Biochemist: The site on Enhancer of rudimentary homolog is largely a sheet face mixing greasy and charged side chains. How does a nanobody cover the first kind without stranding the second?

The target is: MSHTILLVQPTKRPEGRTYTDYESVNGCMEGVCKLYEEHWKRMNPNSPSITYNISQLCDFIDDVADLSCFVYQADTQTYQPYNKDWIKEKIDMLLC

The starting nanobody is: QVQLQESGGGLVQAGGSLRLSCAASGQISSSFDMGWFRQAPGKEREFVALIDASGRSTYYADSVQGRFTISRDNAETTVYLQMNSLKPEDTAVYYCAAIDKESSSGGKLNLYWGQGTQVTVSS

Structural biologist: It starts by laying its framework and its CDR2 and CDR3 loops on that face. Every structure and binding effect here is computed, not measured. Numbering is sequential along each chain, not by an antibody scheme.

Biochemist: Binder Ile99, in CDR3, rests against target Phe70 and Pro81. Does the p.Ile99Val variant outperform the start?

Structural biologist: Yes, by a large predicted margin, so it is carried forward. Valine keeps both contacts, and binder Leu111 gains target Tyr79. A smaller residue may let the loop settle, though the contacts hardly explain so large a gain.

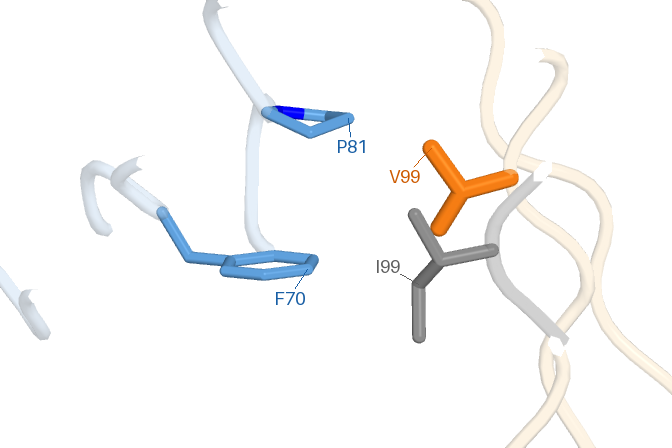
Binder p.Ile99Val beside target Phe70 and Pro81, with the old side chain gray, the new one orange and target residues blue. In every panel, a dashed line is a polar contact in that particular model; the description keeps to bonds found in a majority of the models.

Biochemist: CDR3 Leu109 lies against target Pro81, Tyr82 and Asn83, its backbone hydrogen-bonding to Gln80 and Pro81. Does p.Leu109Val compromise recognition?

Structural biologist: Yes, severely, in the prediction. No reliable pose emerges, so I can only suggest that the shorter, beta-branched valine fits this strand pairing poorly.

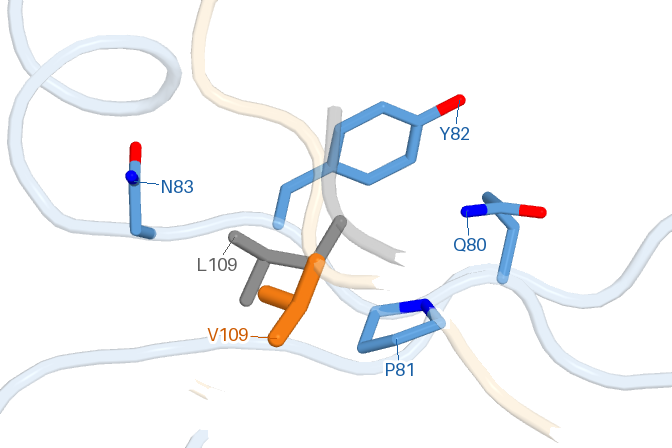
Binder p.Leu109Val with target Gln80 through Asn83.

Biochemist: CDR2 Tyr59 touches target Leu7, Val8 and Arg17 and hydrogen-bonds to Asp66. In CDR3, Lys101 salt-bridges to target Asp66, and Lys108 meets target Gln80 and Tyr82. Would p.Tyr59Glu, p.Lys101Ala and p.Lys108Ser together strengthen binding?

Structural biologist: No, predicted binding weakens greatly, without a dependable pose. Losing a ring and shifting charge negative near target Asp66 may both hurt, but no change is isolated.

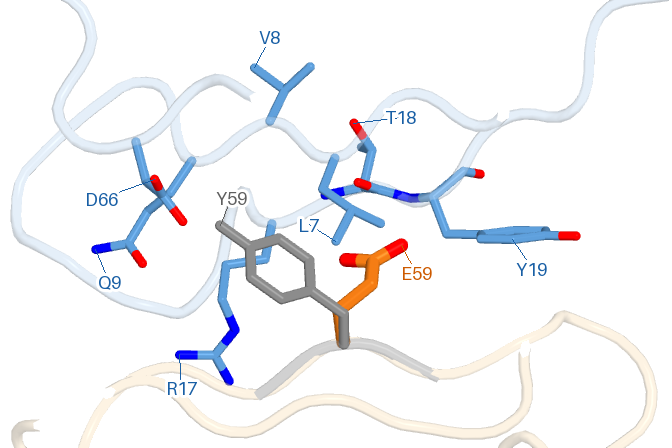
Binder p.Tyr59Glu, laid onto the earlier pose, near target Leu7, Arg17 and Asp66.

Biochemist: CDR2 Ser57 hydrogen-bonds to target Gln9. Does p.Ser57Asp improve binding?

Structural biologist: No, modelled binding is far worse, and the placement is uncertain. Perhaps a carboxylate costs too much to strip of water here.

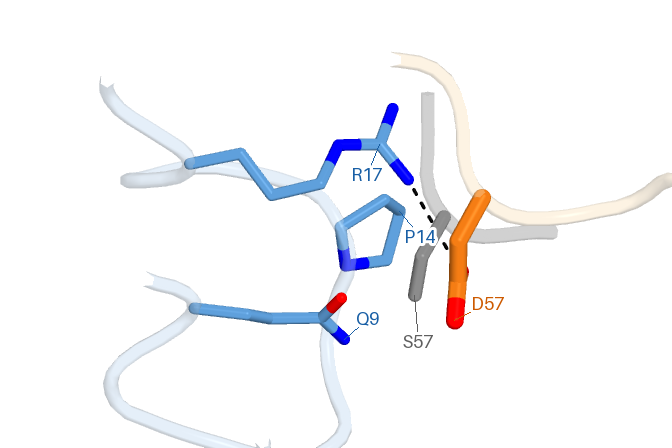
Binder p.Ser57Asp near target Gln9, Pro14 and Arg17.

Biochemist: And p.Ser57Gly, at that same serine: tighter, looser or the same?

Structural biologist: Predicted tighter, making it the best design so far. Glycine gives up the bond to target Gln9 and only grazes Arg17, so its small size or backbone freedom may be what helps.

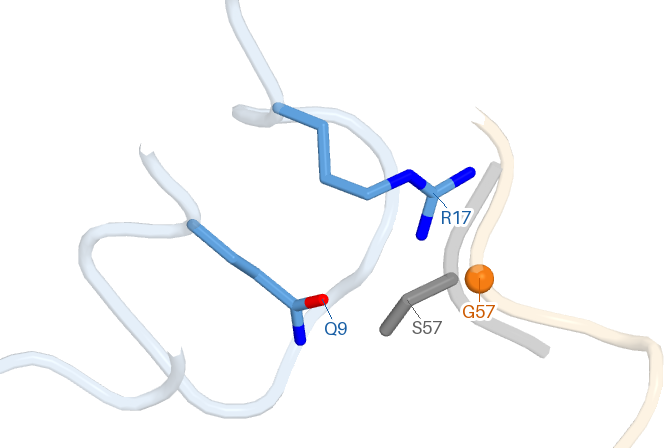
Binder p.Ser57Gly with target Gln9 and Arg17.

Biochemist: Is the binder improved by p.Gly57Phe, replacing that glycine beside target Arg17?

Structural biologist: It appears not; computed binding worsens greatly. The ring reaches target Pro14, Glu15 and Arg17, but the pose shifts, and the framework loses contacts with target Phe70, Tyr79 and Leu7. The bulk probably levers the binder aside.

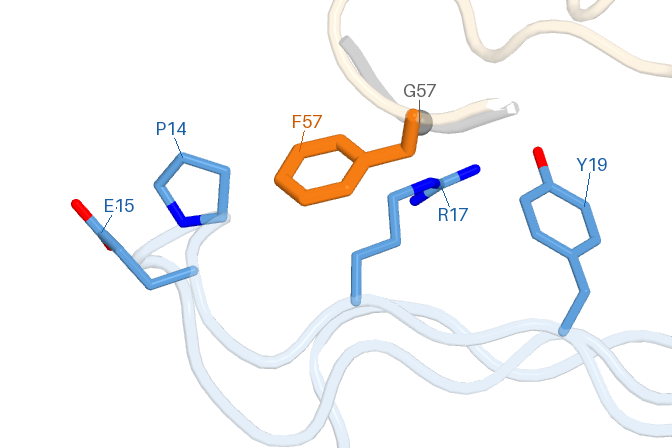
Binder p.Gly57Phe near target Pro14, Glu15 and Arg17, with the old binder laid onto the new pose.

Biochemist: Back to binder Leu109, against target Pro81 through Asn83. Does p.Leu109Phe outperform the best design so far?

Structural biologist: No, it is predicted to underperform. Local contacts survive, but binder Arg56 and Thr58 lose hydrogen bonds to target Arg17. Accommodating the ring may disturb CDR2 from a distance.

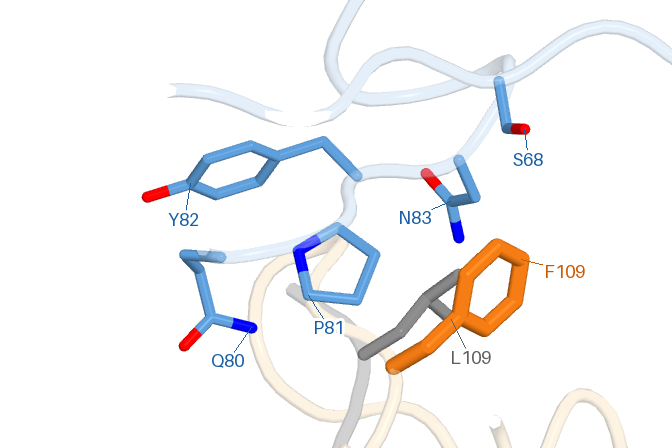
Binder p.Leu109Phe with target Ser68 and Gln80 through Asn83.

Biochemist: Does p.Leu109Arg, at the same leucine, compromise recognition?

Structural biologist: Yes, predicted recognition suffers. Arginine keeps the backbone bonds but loses target Tyr82, and the same CDR2 bonds disappear. A charged tip probably substitutes poorly for leucine's compact hydrocarbon.

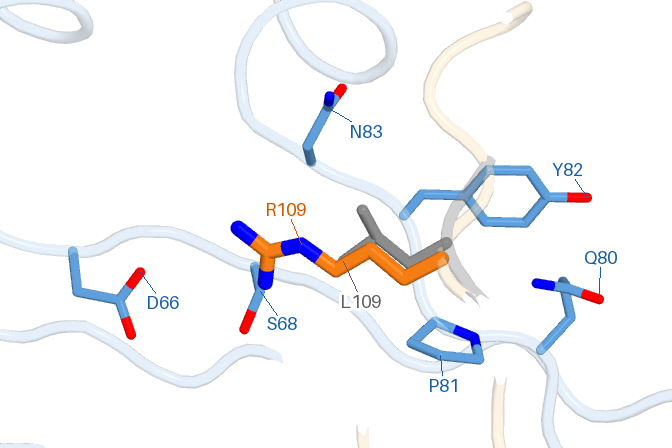
Binder p.Leu109Arg near target Asp66, Pro81 and Tyr82.

Biochemist: Binder Tyr59 and Lys101 both engage target Asp66, while binder Leu109 covers target Pro81. Would p.Tyr59Leu, p.Lys101Arg and p.Leu109Met strengthen binding?

Structural biologist: No, it is expected to weaken. Arginine and methionine preserve their predecessors' contacts, whereas binder Leu59 touches target Leu7, Thr18 and Tyr19 without bonding to Asp66. The missing hydroxyl is one suspect, but the changes cannot be separated.

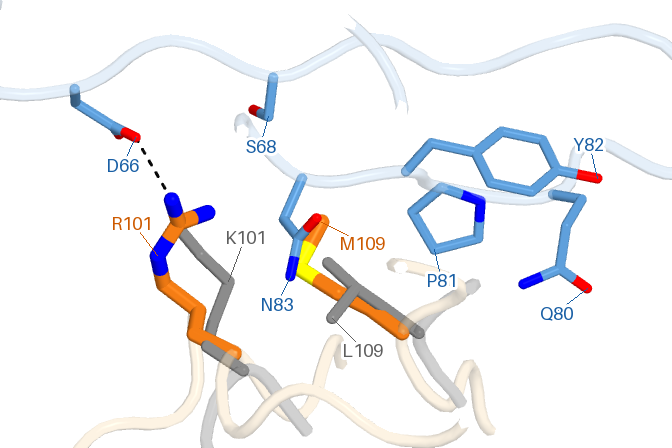
Binder p.Leu109Met and p.Lys101Arg near target Asp66 and Gln80 through Asn83.

Biochemist: Binder Tyr59 bonds to target Asp66; in CDR3, Val99 meets target Phe70 and Pro81, and Gly106 brushes target Trp86. Do p.Tyr59Lys, p.Val99Asn and p.Gly106Thr improve binding?

Structural biologist: No, predicted binding is much worse. Lysine finds target Tyr19 and Asp21, and the other two keep their neighbors, but the pose shifts and sheds framework contacts. A polar amide on a greasy patch may contribute.

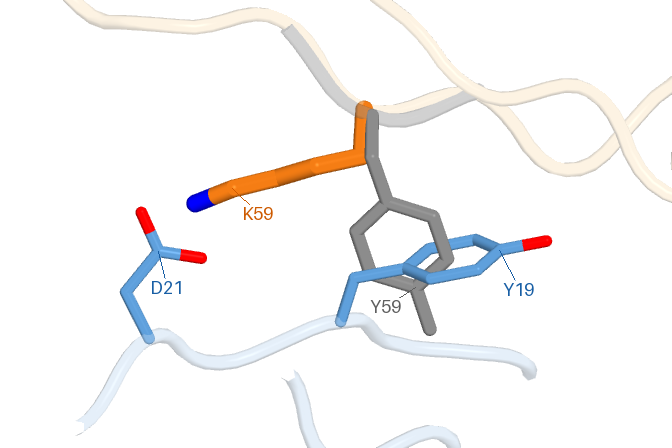
Binder p.Tyr59Lys with target Tyr19 and Asp21, the old binder laid onto the new pose.

Biochemist: Binder Gly57 skims target Arg17, binder Val99 sits on that greasy patch, and CDR3 Gly107 pairs backbones with target Asn83. Your verdict on p.Gly57Asp, p.Val99Gly and p.Gly107Ala?

Structural biologist: Far looser by prediction, with no trustworthy pose. Aspartate at 57 already fares badly alone; lost packing and a stiffer position 107 could add to that.

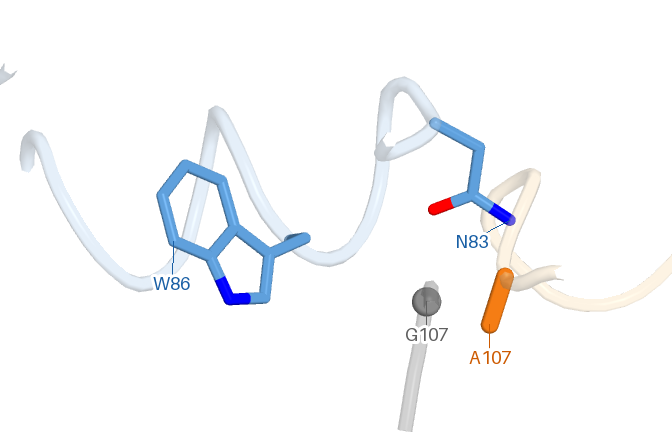
Binder p.Gly107Ala, laid onto the earlier pose, near target Asn83 and Trp86.

Biochemist: Is the binder improved by p.Leu109Asp, where leucine spans target Pro81 through Asn83?

Structural biologist: It appears not; modelled binding falls sharply. The residue's backbone bonds persist, but packing shrinks to target Pro81 alone. Aspartate seems too short and polar.

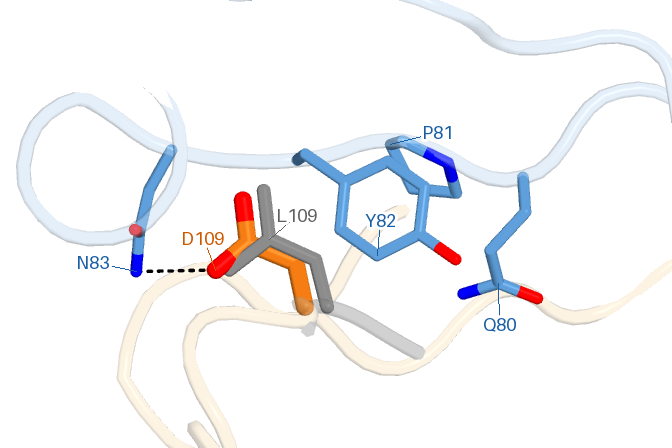
Binder p.Leu109Asp with target Gln80 through Asn83.

Biochemist: CDR3 Leu111 contacts target Tyr79 and Pro81. Does p.Leu111Ser outperform the best design so far?

Structural biologist: It does in the prediction, and joins binder Val99 and Gly57. Serine retains target Pro81, binder Trp113 picks up target Tyr79, and binder Arg45 bonds to the backbone of target Gln77. Less bulk may let the framework approach.

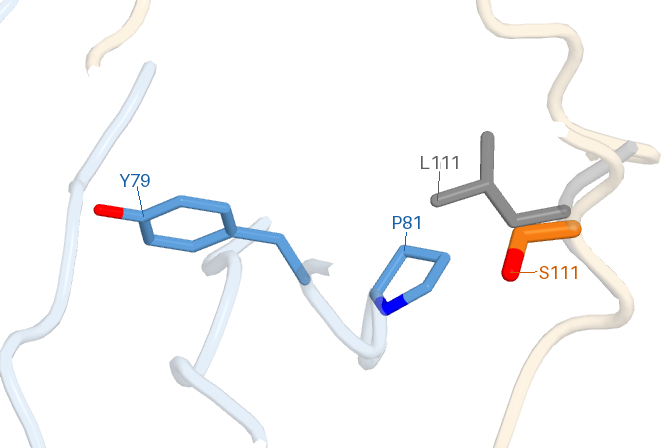
Binder p.Leu111Ser beside target Tyr79 and Pro81.

Biochemist: Binder Lys108 lies along target Gln80 and Tyr82. Does p.Lys108Glu compromise recognition?

Structural biologist: Yes, computed binding drops. Glutamate keeps only target Tyr82, and binder Asp33 ends up near the like charge of target Asp66. Either could matter in this pose.

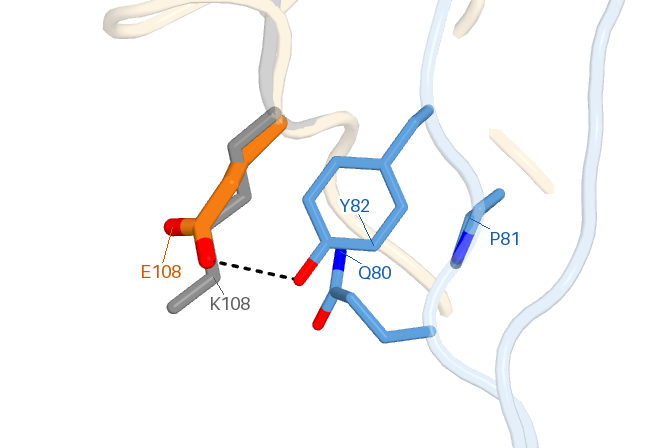
Binder p.Lys108Glu with target Gln80, Pro81 and Tyr82.

Biochemist: Would p.Val99Ile, restoring isoleucine against target Phe70 and Pro81, strengthen binding?

Structural biologist: No, predicted binding stays about the same, as do the contacts, so valine stays. Its earlier advantage apparently depends on the surrounding residues.

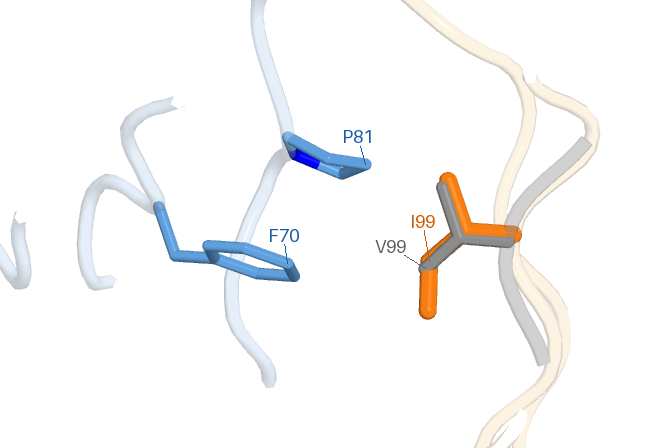
Binder p.Val99Ile beside target Phe70 and Pro81.

Biochemist: Take binder Gly57, Val99 and Lys108, beside target Arg17, Phe70 and Gln80 respectively. Do p.Gly57Ser, p.Val99Ile and p.Lys108Glu together improve binding?

Structural biologist: Yes, as modelled, giving a new best design so far. The pose shifts: serine bonds to the backbone of target Arg17, isoleucine keeps its patch, and glutamate touches target Gln80 and Tyr82. CDR1 Asp33 gains target Leu7, Tyr19 and a salt bridge to Arg17, though some framework contacts go. None of these changes looks favorable alone, so the benefit probably comes from their joint repositioning of the binder.

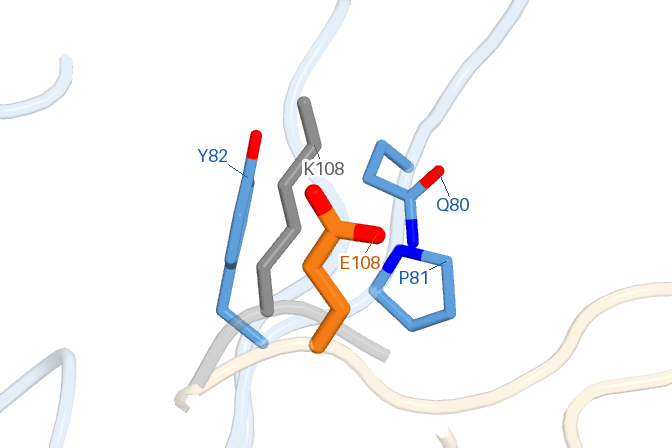
Binder p.Lys108Glu beside target Gln80 through Tyr82.

Biochemist: Now binder Ser57 bonds to target Arg17, CDR2 Thr58 grazes target Tyr19, and binder Gly106 bonds through its backbone to target Asn83. What about p.Ser57Phe, p.Thr58Arg and p.Gly106Thr?

Structural biologist: Predicted much looser. The ring again meets target Pro14, Glu15 and Arg17, while neither other residue holds a stable contact. Bulk at 57 is a plausible cause, though not isolated here.

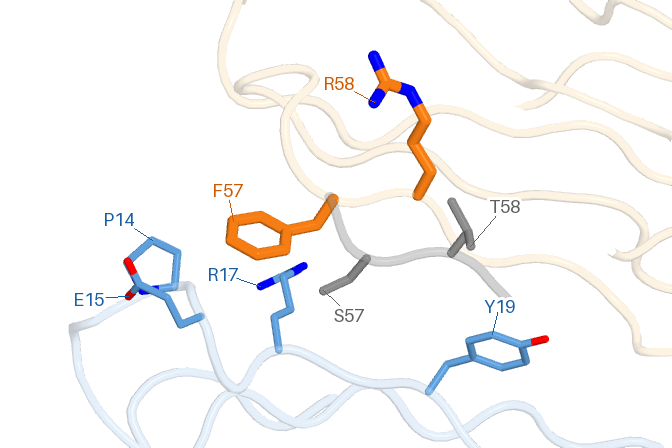
Binder p.Ser57Phe and p.Thr58Arg near target Pro14, Glu15, Arg17 and Tyr19.

Biochemist: Binder Gly107 shares a backbone hydrogen bond with target Asn83. Is p.Gly107Leu an improvement?

Structural biologist: It appears not; predicted binding is far worse. Leucine keeps that bond and adds target Asp85, Trp86 and Glu89, but binder Phe37, Glu44 and Ser103 each lose a contact. The loop may need glycine's flexibility.

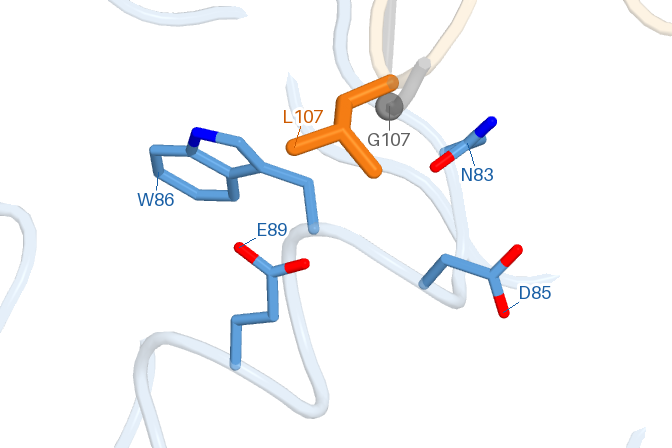
Binder p.Gly107Leu with target Asn83, Asp85, Trp86 and Glu89.

Biochemist: Which design comes out best overall?

Structural biologist: The variant combining p.Gly57Ser, p.Val99Ile and p.Lys108Glu. Two of those are reversions, so it differs from the start only by p.Lys108Glu and p.Leu111Ser, yet its predicted binding is far better.

Its sequence is: QVQLQESGGGLVQAGGSLRLSCAASGQISSSFDMGWFRQAPGKEREFVALIDASGRSTYYADSVQGRFTISRDNAETTVYLQMNSLKPEDTAVYYCAAIDKESSSGGELNSYWGQGTQVTVSS

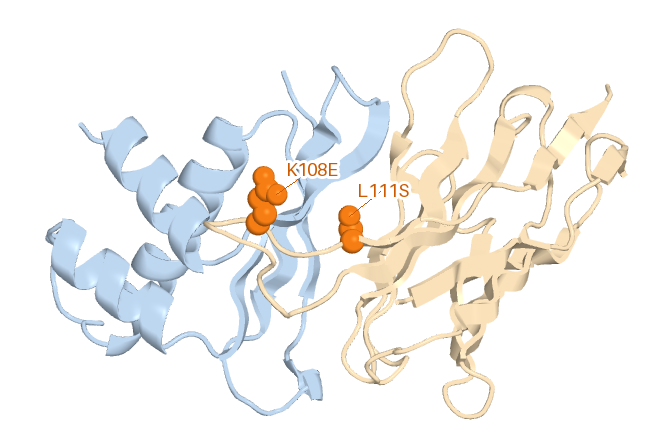
The final complex, with the target pale blue, the binder pale orange and side chains that differ from the start as orange spheres.

Biochemist: So what does this target want from a binder?

Structural biologist: The predictions favor a CDR3 whose backbone pairs with target Pro81 and Asn83, with leucine at 109 and glycine at 107. They favor valine or isoleucine at binder position 99 and a small serine at 111, with framework Phe37 and Trp113 covering target Phe70 and Tyr79. In the final pose, binder Asp33 and Lys101 pair with target Arg17 and Asp66, and binder Tyr59 lies along target Tyr19 through Asp21.

Binder position 57 suits glycine or serine, depending on the pose, and glutamate at 108 is favored only in combination. The predictions argue against aspartate or a bulky ring at 57, against every replacement tried at 109, and against large side chains that gain local contacts while loosening the framework's hold.